Engineer: The target is a Methanosarcina protein containing an archaeal/bacterial peptidase C-terminal domain.

Target sequence: MTVYDSVSQGETNLHGKYVGSGLTLLAVDLNWGDSTDSLRLKIYTPSGSVLGSYYDNADGAIDGRILLNIQNSNGIEPGTWKYEVYGYRVTGTEDYTI

Starting nanobody, numbered sequentially: QVQLVESGGGLVQAGGSLRLSCAASESISSFGSMGWFRQAPGPEREFVATIARPYTITYYRNSVKGRFTISRDNAKNTVYLQMNNMKPEDTAVYYCAAGRRNSLGGEEFYDYWGQGTQVTVSS

Predicted starting complex, target first:
């Protein structure tokens, strides 16, 4: 389910995503479409562990989108995953979907 | 002293396939992320693909998505880049990189780098 939100410089928003038992692929798509602003995505597992932190500049082209595939053939931990969206470098307010 | 050694580069015709290998001197399970970067004349080194842990997290530069596949073989301490449907624009020196952190980040998140292997795509 796509969530619409916005973030300013230095602001942090937290989003939850429920994952049922038996899921083997979890796609996370943070898209703000603005190559002049940068957001950081941090992903927490249901048990509270940090999966990782992700920045726009990883794709070699700043296109305002972070799209990850998280895969495990034995299953993705079921429960509520949390996505932290942080305004790493933002002028004004940046709209995004996640 | 971690060493990464790329192999499998060479000349390929447009539309062809090539598989790069990156052999590590220690267990690749000790790295949070490994990836491939490339550098053509002129532009800065650009990200190509990352494979990270835990789970298998993959991420690709948009221009290679659907054509390139990153994978790993923990038993062989090797990460692979399978490059299909290659284009002249893919011509570059390809570098393997590894970092202790689980991050897609730019070059600054990778602590260890290979020497590079030349890939040339002819039309």
């Amino acid at each position: 389910m796509t969530v619409y939100d916005s973030v300013s410089q230095g602001e942090t928003n937290l989003h939850g995503k429920y994952v049922g038992s038996g899921l083997t692929l979890l796609a996370v798509d943070l898209n703000w479409g603005d190559s002049t602003d940068s957001l950081r995505l941090k992903i927490y597992t249901p048990s509270g562990s940090v999966l990782g932190s992700y920045y726009d500049n990883a794709d070699g082209a700043i296109d305002g989108r972070i799209l990850l595939n998280i895969q495990n053939s034995n299953g993705i931990e079921p429960g509520t995953w949390k996505y932290e969206v942080y305004g790493y470098r933002v002028t004004g307010t940046e709209d995004y979907t996640i | 002293q971690v060493q990464l050694v790329e192999s499998g580069g060479g000349l390929v015709q447009a539309g062809g396939s090539l598989r790069l290998s990156c052999a590590a001197s220690e267990s690749i399970s000790s790295f949070g992320s490994m990836g491939w970067f490339r550098q053509a004349p002129g532009p800065e080194r650009e990200f190509v693909a990352t494979i990270a842990r835990p789970y298998t997290i993959t991420y690709y530069r948009n221009s290679v998505k659907g054509r390139f596949t990153i994978s790993r073989d923990n038993a062989k301490n090797t990460v692979y880049l399978q490059m299909n449907n290659m284009k002249p624009e893919d011509t570059a020196v390809y570098y393997c990189a590894a970092g202790r952190r689980n991050s897609l980040g730019g070059e600054e998140f990778y602590d260890y780098w290979g020497q590079g292997t030349q890939v040339t795509v002819s039309s």

Analyst: Every structure and binding outcome here is a computed prediction, not a measurement.

Engineer: Following Y55→D/G106→F in the binder, how does binding compare with the start?

Analyst: It is predicted to be worse, so the start remains the reference. Neither design settles into a reliable pose, leaving no contacts to explain the difference.

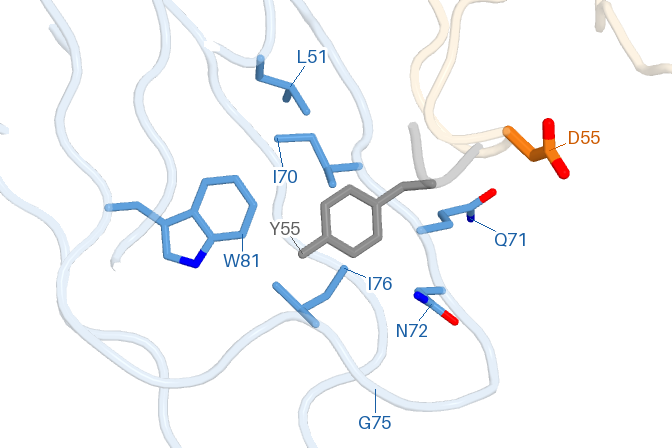
Y55→D near target L51, I70 and W81, with the old side chain gray, the new one orange and target residues blue. Dashes in these pictures mark polar contacts in a single prediction; the text counts only contacts that most of the models share.

Engineer: Is Y59→R expected to keep, gain or lose binding?

Analyst: It likely gains, and becomes the reference. A credible pose appears, with this CDR2 arginine forming a salt bridge to target D56, hydrogen bonding to the backbone of target Y55 and R65, and lying against I66 and L68. Its long, charged side chain plausibly suits this mixed acidic and hydrophobic patch.

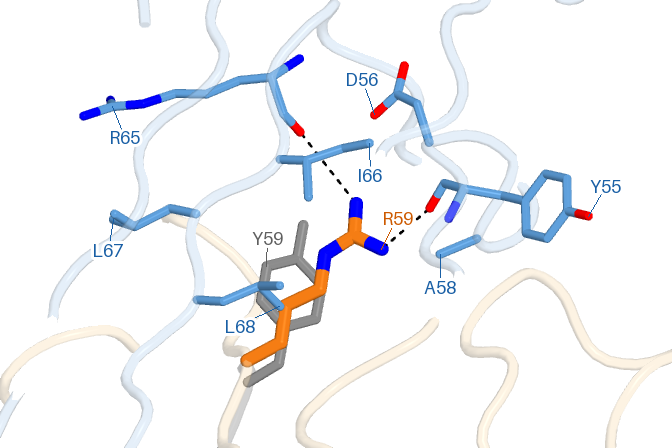
Y59→R with target Y55, D56, R65, I66 and L68.

Engineer: Does T58→G compromise recognition?

Analyst: Yes, severely, the prediction says. Binder T58 makes a backbone hydrogen bond with target N69, and with glycine no dependable pose remains. Glycine could make the same bond, but its flexibility may unsettle the pairing.

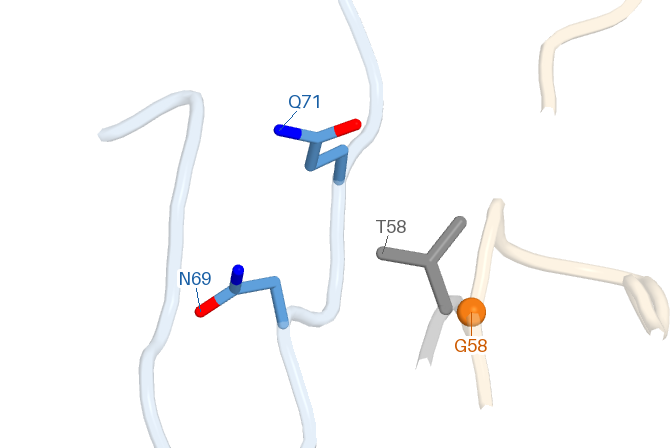
T58→G with target N69 and Q71.

Engineer: Does R53→S/Y55→L hold the target more tightly?

Analyst: Seemingly not; the modelled grip is far looser and the pose becomes uncertain. Binder R53 only grazes target L51, whereas binder Y55 nestles among target L51, I70, N72, I76 and W81. Losing that ring is the likelier cause, though the substitutions come together.

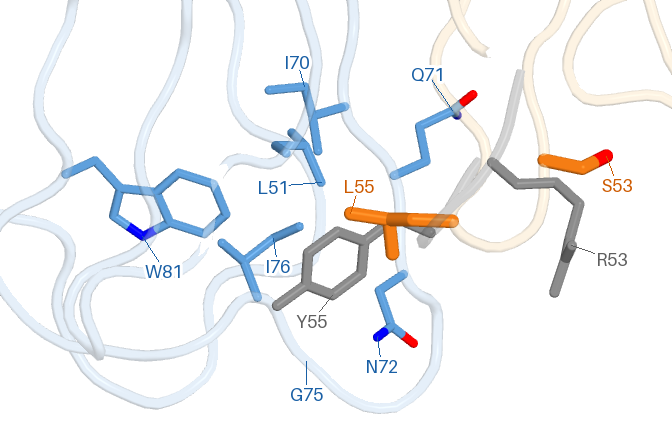
R53→S/Y55→L with target L51, I70, I76 and W81.

Engineer: Is Y55→V/T58→N tolerated without loss of affinity?

Analyst: No, predicted affinity falls sharply, with no reliable pose. Valine may be too short for the tyrosine's pocket, and asparagine may support the backbone pairing with target N69 less well. Either could be responsible.

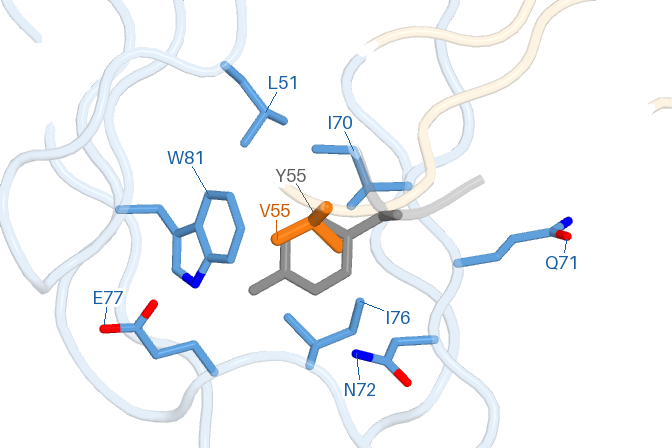
Y55→V with target L51, I70 and W81.

Engineer: How does Y55→G/S103→K compare with the reference?

Analyst: Its computed binding is far worse, again without a settled pose. Glycine leaves nothing to fill the pocket, which probably matters more than replacing CDR3's S103, a residue that just brushes target S53.

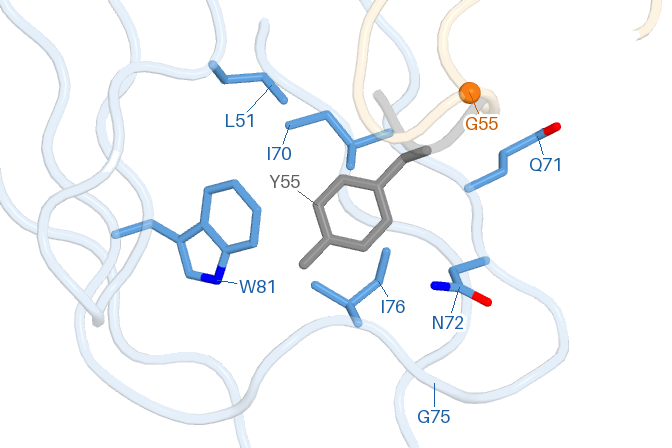
Y55→G with target L51, I70, I76 and W81.

Engineer: Would I57→W/T58→F keep, gain or lose binding?

Analyst: It likely loses a great deal, and has no trustworthy pose. Binder I57 fits among target L51, Y54, L68 and I70, right beside the backbone link from T58 to target N69. Two bulky rings may crowd this stretch.

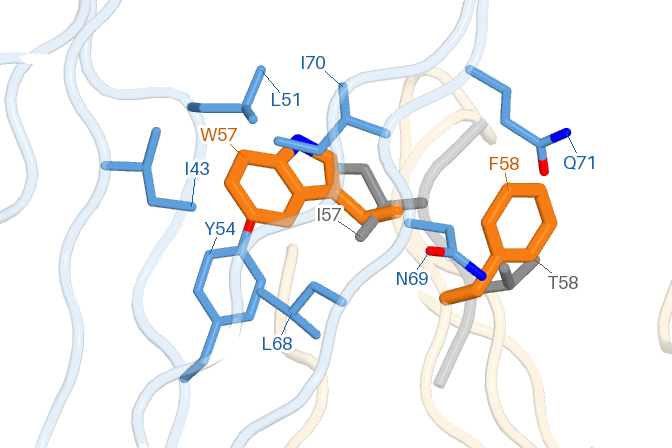
I57→W/T58→F overlaid on the earlier pose, with target L51, Y54, L68, N69 and I70.

Engineer: Does I57→F alone compromise recognition?

Analyst: Yes, predicted recognition collapses along with the pose. Phenylalanine is hydrophobic too, so the isoleucine's site seems to select for shape as well.

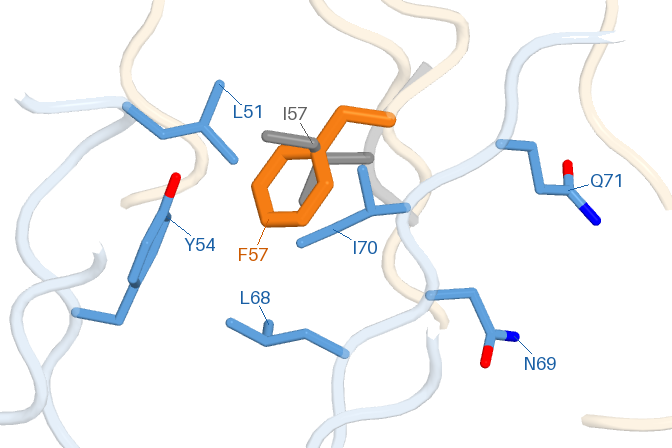
I57→F with target L51, Y54, L68 and I70.

Engineer: Does Y55→D/I57→L grip more tightly?

Analyst: No, its modelled grip is much weaker, and no clear pose emerges. Aspartate would put a charge in the tyrosine's largely hydrophobic pocket, while leucine branches differently from isoleucine. Their effects cannot be separated here.

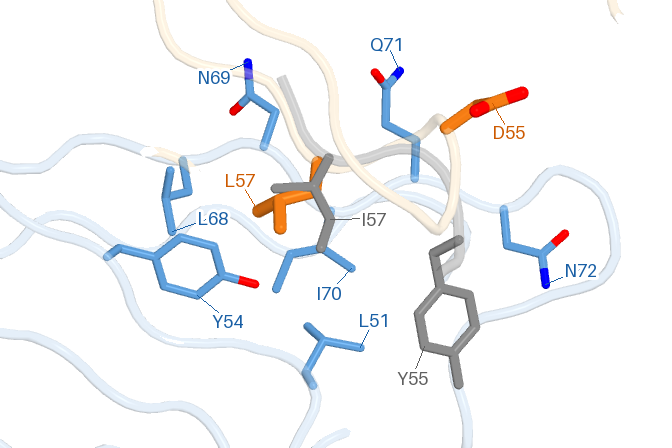
Y55→D/I57→L overlaid on the earlier pose, with target L51, Y54, L68 and I70.

Engineer: Is T58→L/S103→E tolerated?

Analyst: Yes, predicted affinity even improves, making this the reference. Leucine keeps the backbone bond to target N69, and glutamate, like serine, only skims target S53. Elsewhere, binder T56 stops resting on target Q71, but two like-charge pairs separate: binder K65 from target R65, and binder E107 from target D59. Reduced repulsion may help, though neither substitution can be singled out.

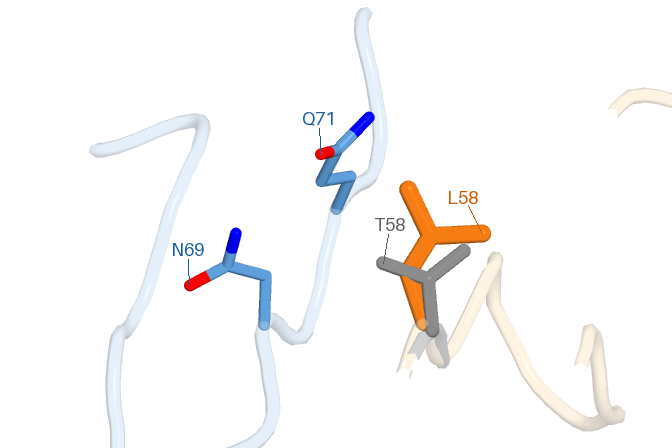
T58→L with target N69 and Q71.

Engineer: Following G105→D, how does binding compare?

Analyst: It is predicted to be far worse. The CDR3 glycine hardly meets target Y55, and aspartate now leans on target Y54. However, binder L104 loses its backbone hydrogen bonds to target S53 and Y55, and binder I57 leaves target I70. Glycine may permit the loop shape that this pairing needs.

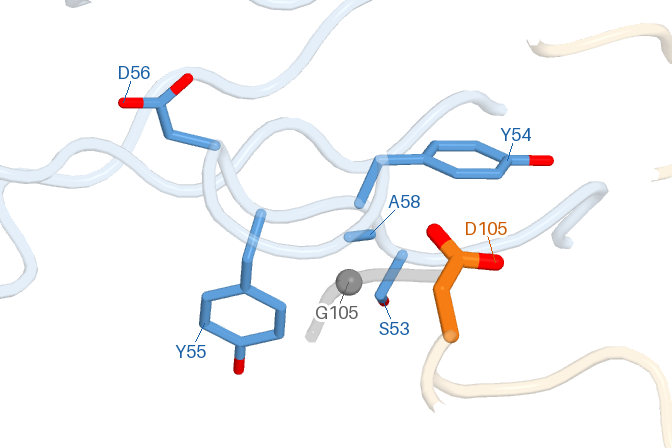
G105→D with target S53, Y54, Y55 and D56.

Engineer: Should E108→L keep, gain or lose binding?

Analyst: It likely keeps about the same binding, so the reference stands. Neither side chain touches the target consistently, which may explain why removing the charge matters little.

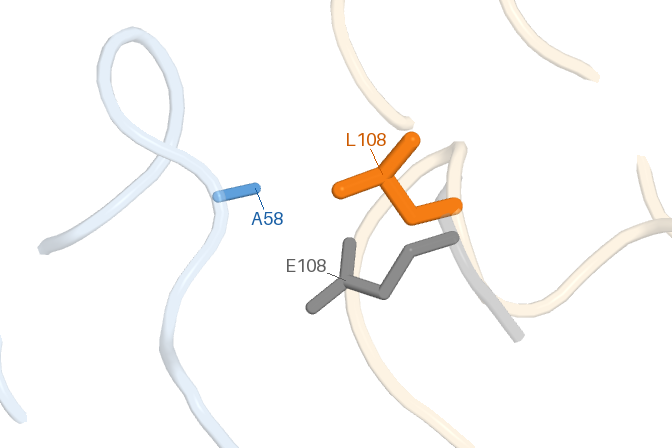
E108→L with target A58.

Engineer: Does F109→E compromise recognition?

Analyst: Yes, in the prediction it does. Binder F109 rests on target Y55, while glutamate finds no lasting partner. Binder T56 and L58 gain contact with target Q71, but binder L104 again loses its backbone bonds. The ring may help hold CDR3 against that strand.

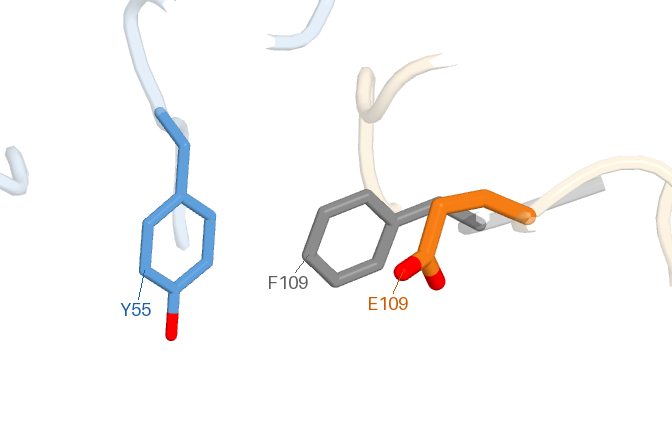
F109→E with target Y55.

Engineer: Does R59→W/E107→R hold on more tightly?

Analyst: The prediction says yes, and it becomes the reference. In the outgoing reference, binder R59 bonds to the backbone of target Y55 and touches I66. Tryptophan gives up that bond but covers target Y54, I66 and L68. Binder position 107 goes from grazing target A58 to a salt bridge with D59. Broader hydrophobic packing and a complementary charge could both contribute.

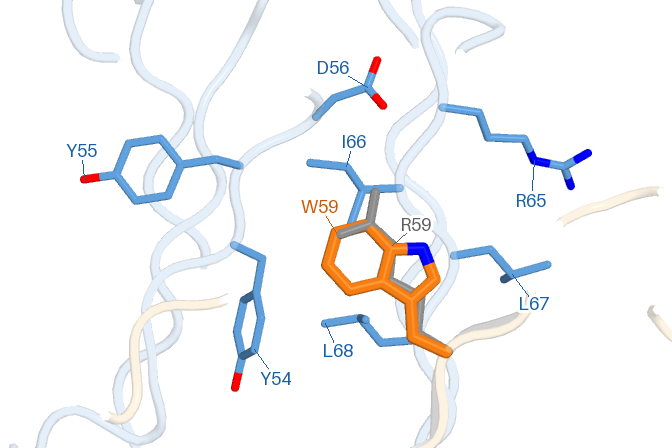
R59→W with target Y54, I66 and L68.

Engineer: Is L58→Q/G106→M tolerated without loss of affinity?

Analyst: No, computed affinity drops steeply. Glutamine retains the backbone bond to target N69 and adds a hydrogen bond to Q71. Methionine lies against target Y55 and Y88, where glycine only brushed N57. Binder N102 also gains a bond to target L51's backbone, and binder E44 moves away from the like-charged target D59. These seemingly favorable contacts do not explain the loss.

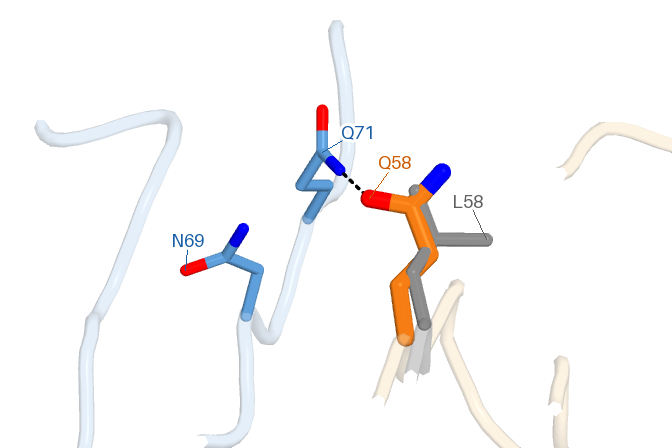
L58→Q with target N69 and Q71.

Engineer: How does R101→G/L104→Q compare with the reference?

Analyst: It is predicted to bind better and takes over as the reference. Binder position 101 has no stable contact either way, and Q104 preserves leucine's backbone bonds to target S53 and Y55 and its packing on Y54. The gains lie elsewhere: binder E103 hydrogen bonds to target Y55, binder I57 meets target Y54, and binder N62 meets target D63. The pair may let the loops seat better.

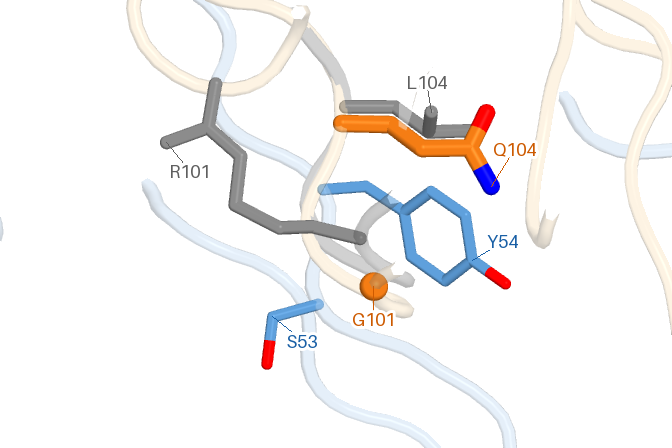
R101→G/L104→Q with target S53 and Y54.

Engineer: Is R107→I expected to keep, gain or lose binding?

Analyst: It likely keeps it at a similar level, and the reference is unchanged. In this reference, binder R107 no longer makes a persistent contact, and neither does isoleucine, so the earlier salt bridge appears dispensable.

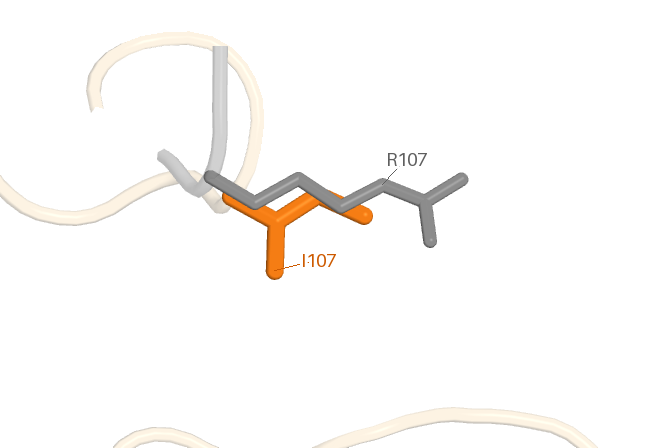
R107→I, with no target residue close enough to draw.

Engineer: Does R53→Y/Y55→W compromise recognition?

Analyst: Yes, modelled recognition suffers greatly. Tryptophan still reaches target L51, N72 and W81, but loses I70, I76 and the tyrosine's hydrogen bond to the backbone of target E77. Binder positions 53 and 54 also lose touch with target L51. The larger ring probably fits poorly, although R53→Y may share the blame.

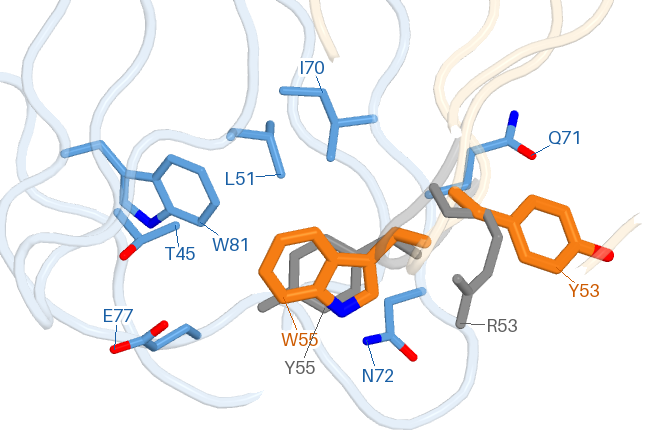
R53→Y/Y55→W with target L51, I70, N72, E77 and W81.

Engineer: Which design is best overall?

Analyst: The one carrying T58→L/Y59→W/R101→G/S103→E/L104→Q/E107→R. It is predicted to bind far better than the start, with a confidently modelled interface.

Final sequence: QVQLVESGGGLVQAGGSLRLSCAASESISSFGSMGWFRQAPGPEREFVATIARPYTILWYRNSVKGRFTISRDNAKNTVYLQMNNMKPEDTAVYYCAAGRGNEQGGREFYDYWGQGTQVTVSS

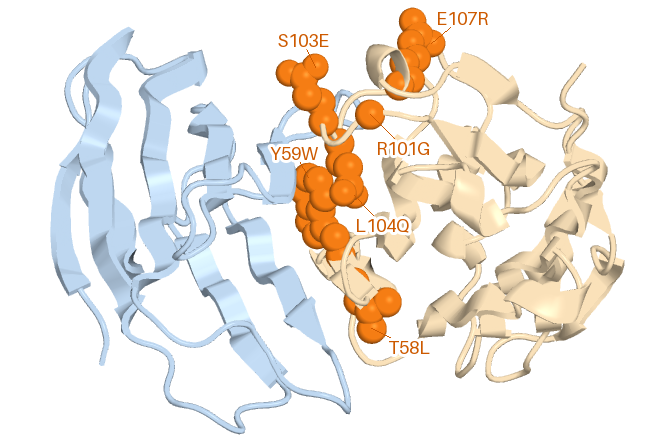
The final complex, with the target pale blue, the binder pale orange and side chains that differ from the start as orange spheres.

Engineer: What does this target want from a binder?

Analyst: The predictions favor backbone pairing along two target strands. In CDR2, binder T56 and L58 pair with target Q71 and N69. In CDR3, binder N102 pairs with target S53, and Q104 with target S53 and Y55.

Around that pairing, they favor fitted hydrophobic side chains on the binder: tyrosine at 55 in the pocket by target L51 and W81, isoleucine at 57, leucine at 58, tryptophan at 59 over target Y54, I66 and L68, and phenylalanine at 109 on target Y55. Binder E103 adds a hydrogen bond to target Y55, and framework R61 a salt bridge to target D59, while binder positions 107 and 108 appear permissive.

They disfavor glycine at binder position 58, aromatic bulk at 57, and acidic replacements for G105 or F109. Every design replacing binder Y55 also fares worse, though always with a second substitution. Extra contacts alone do not ensure better predicted binding, so preserve the backbone pairing and pocket fit first.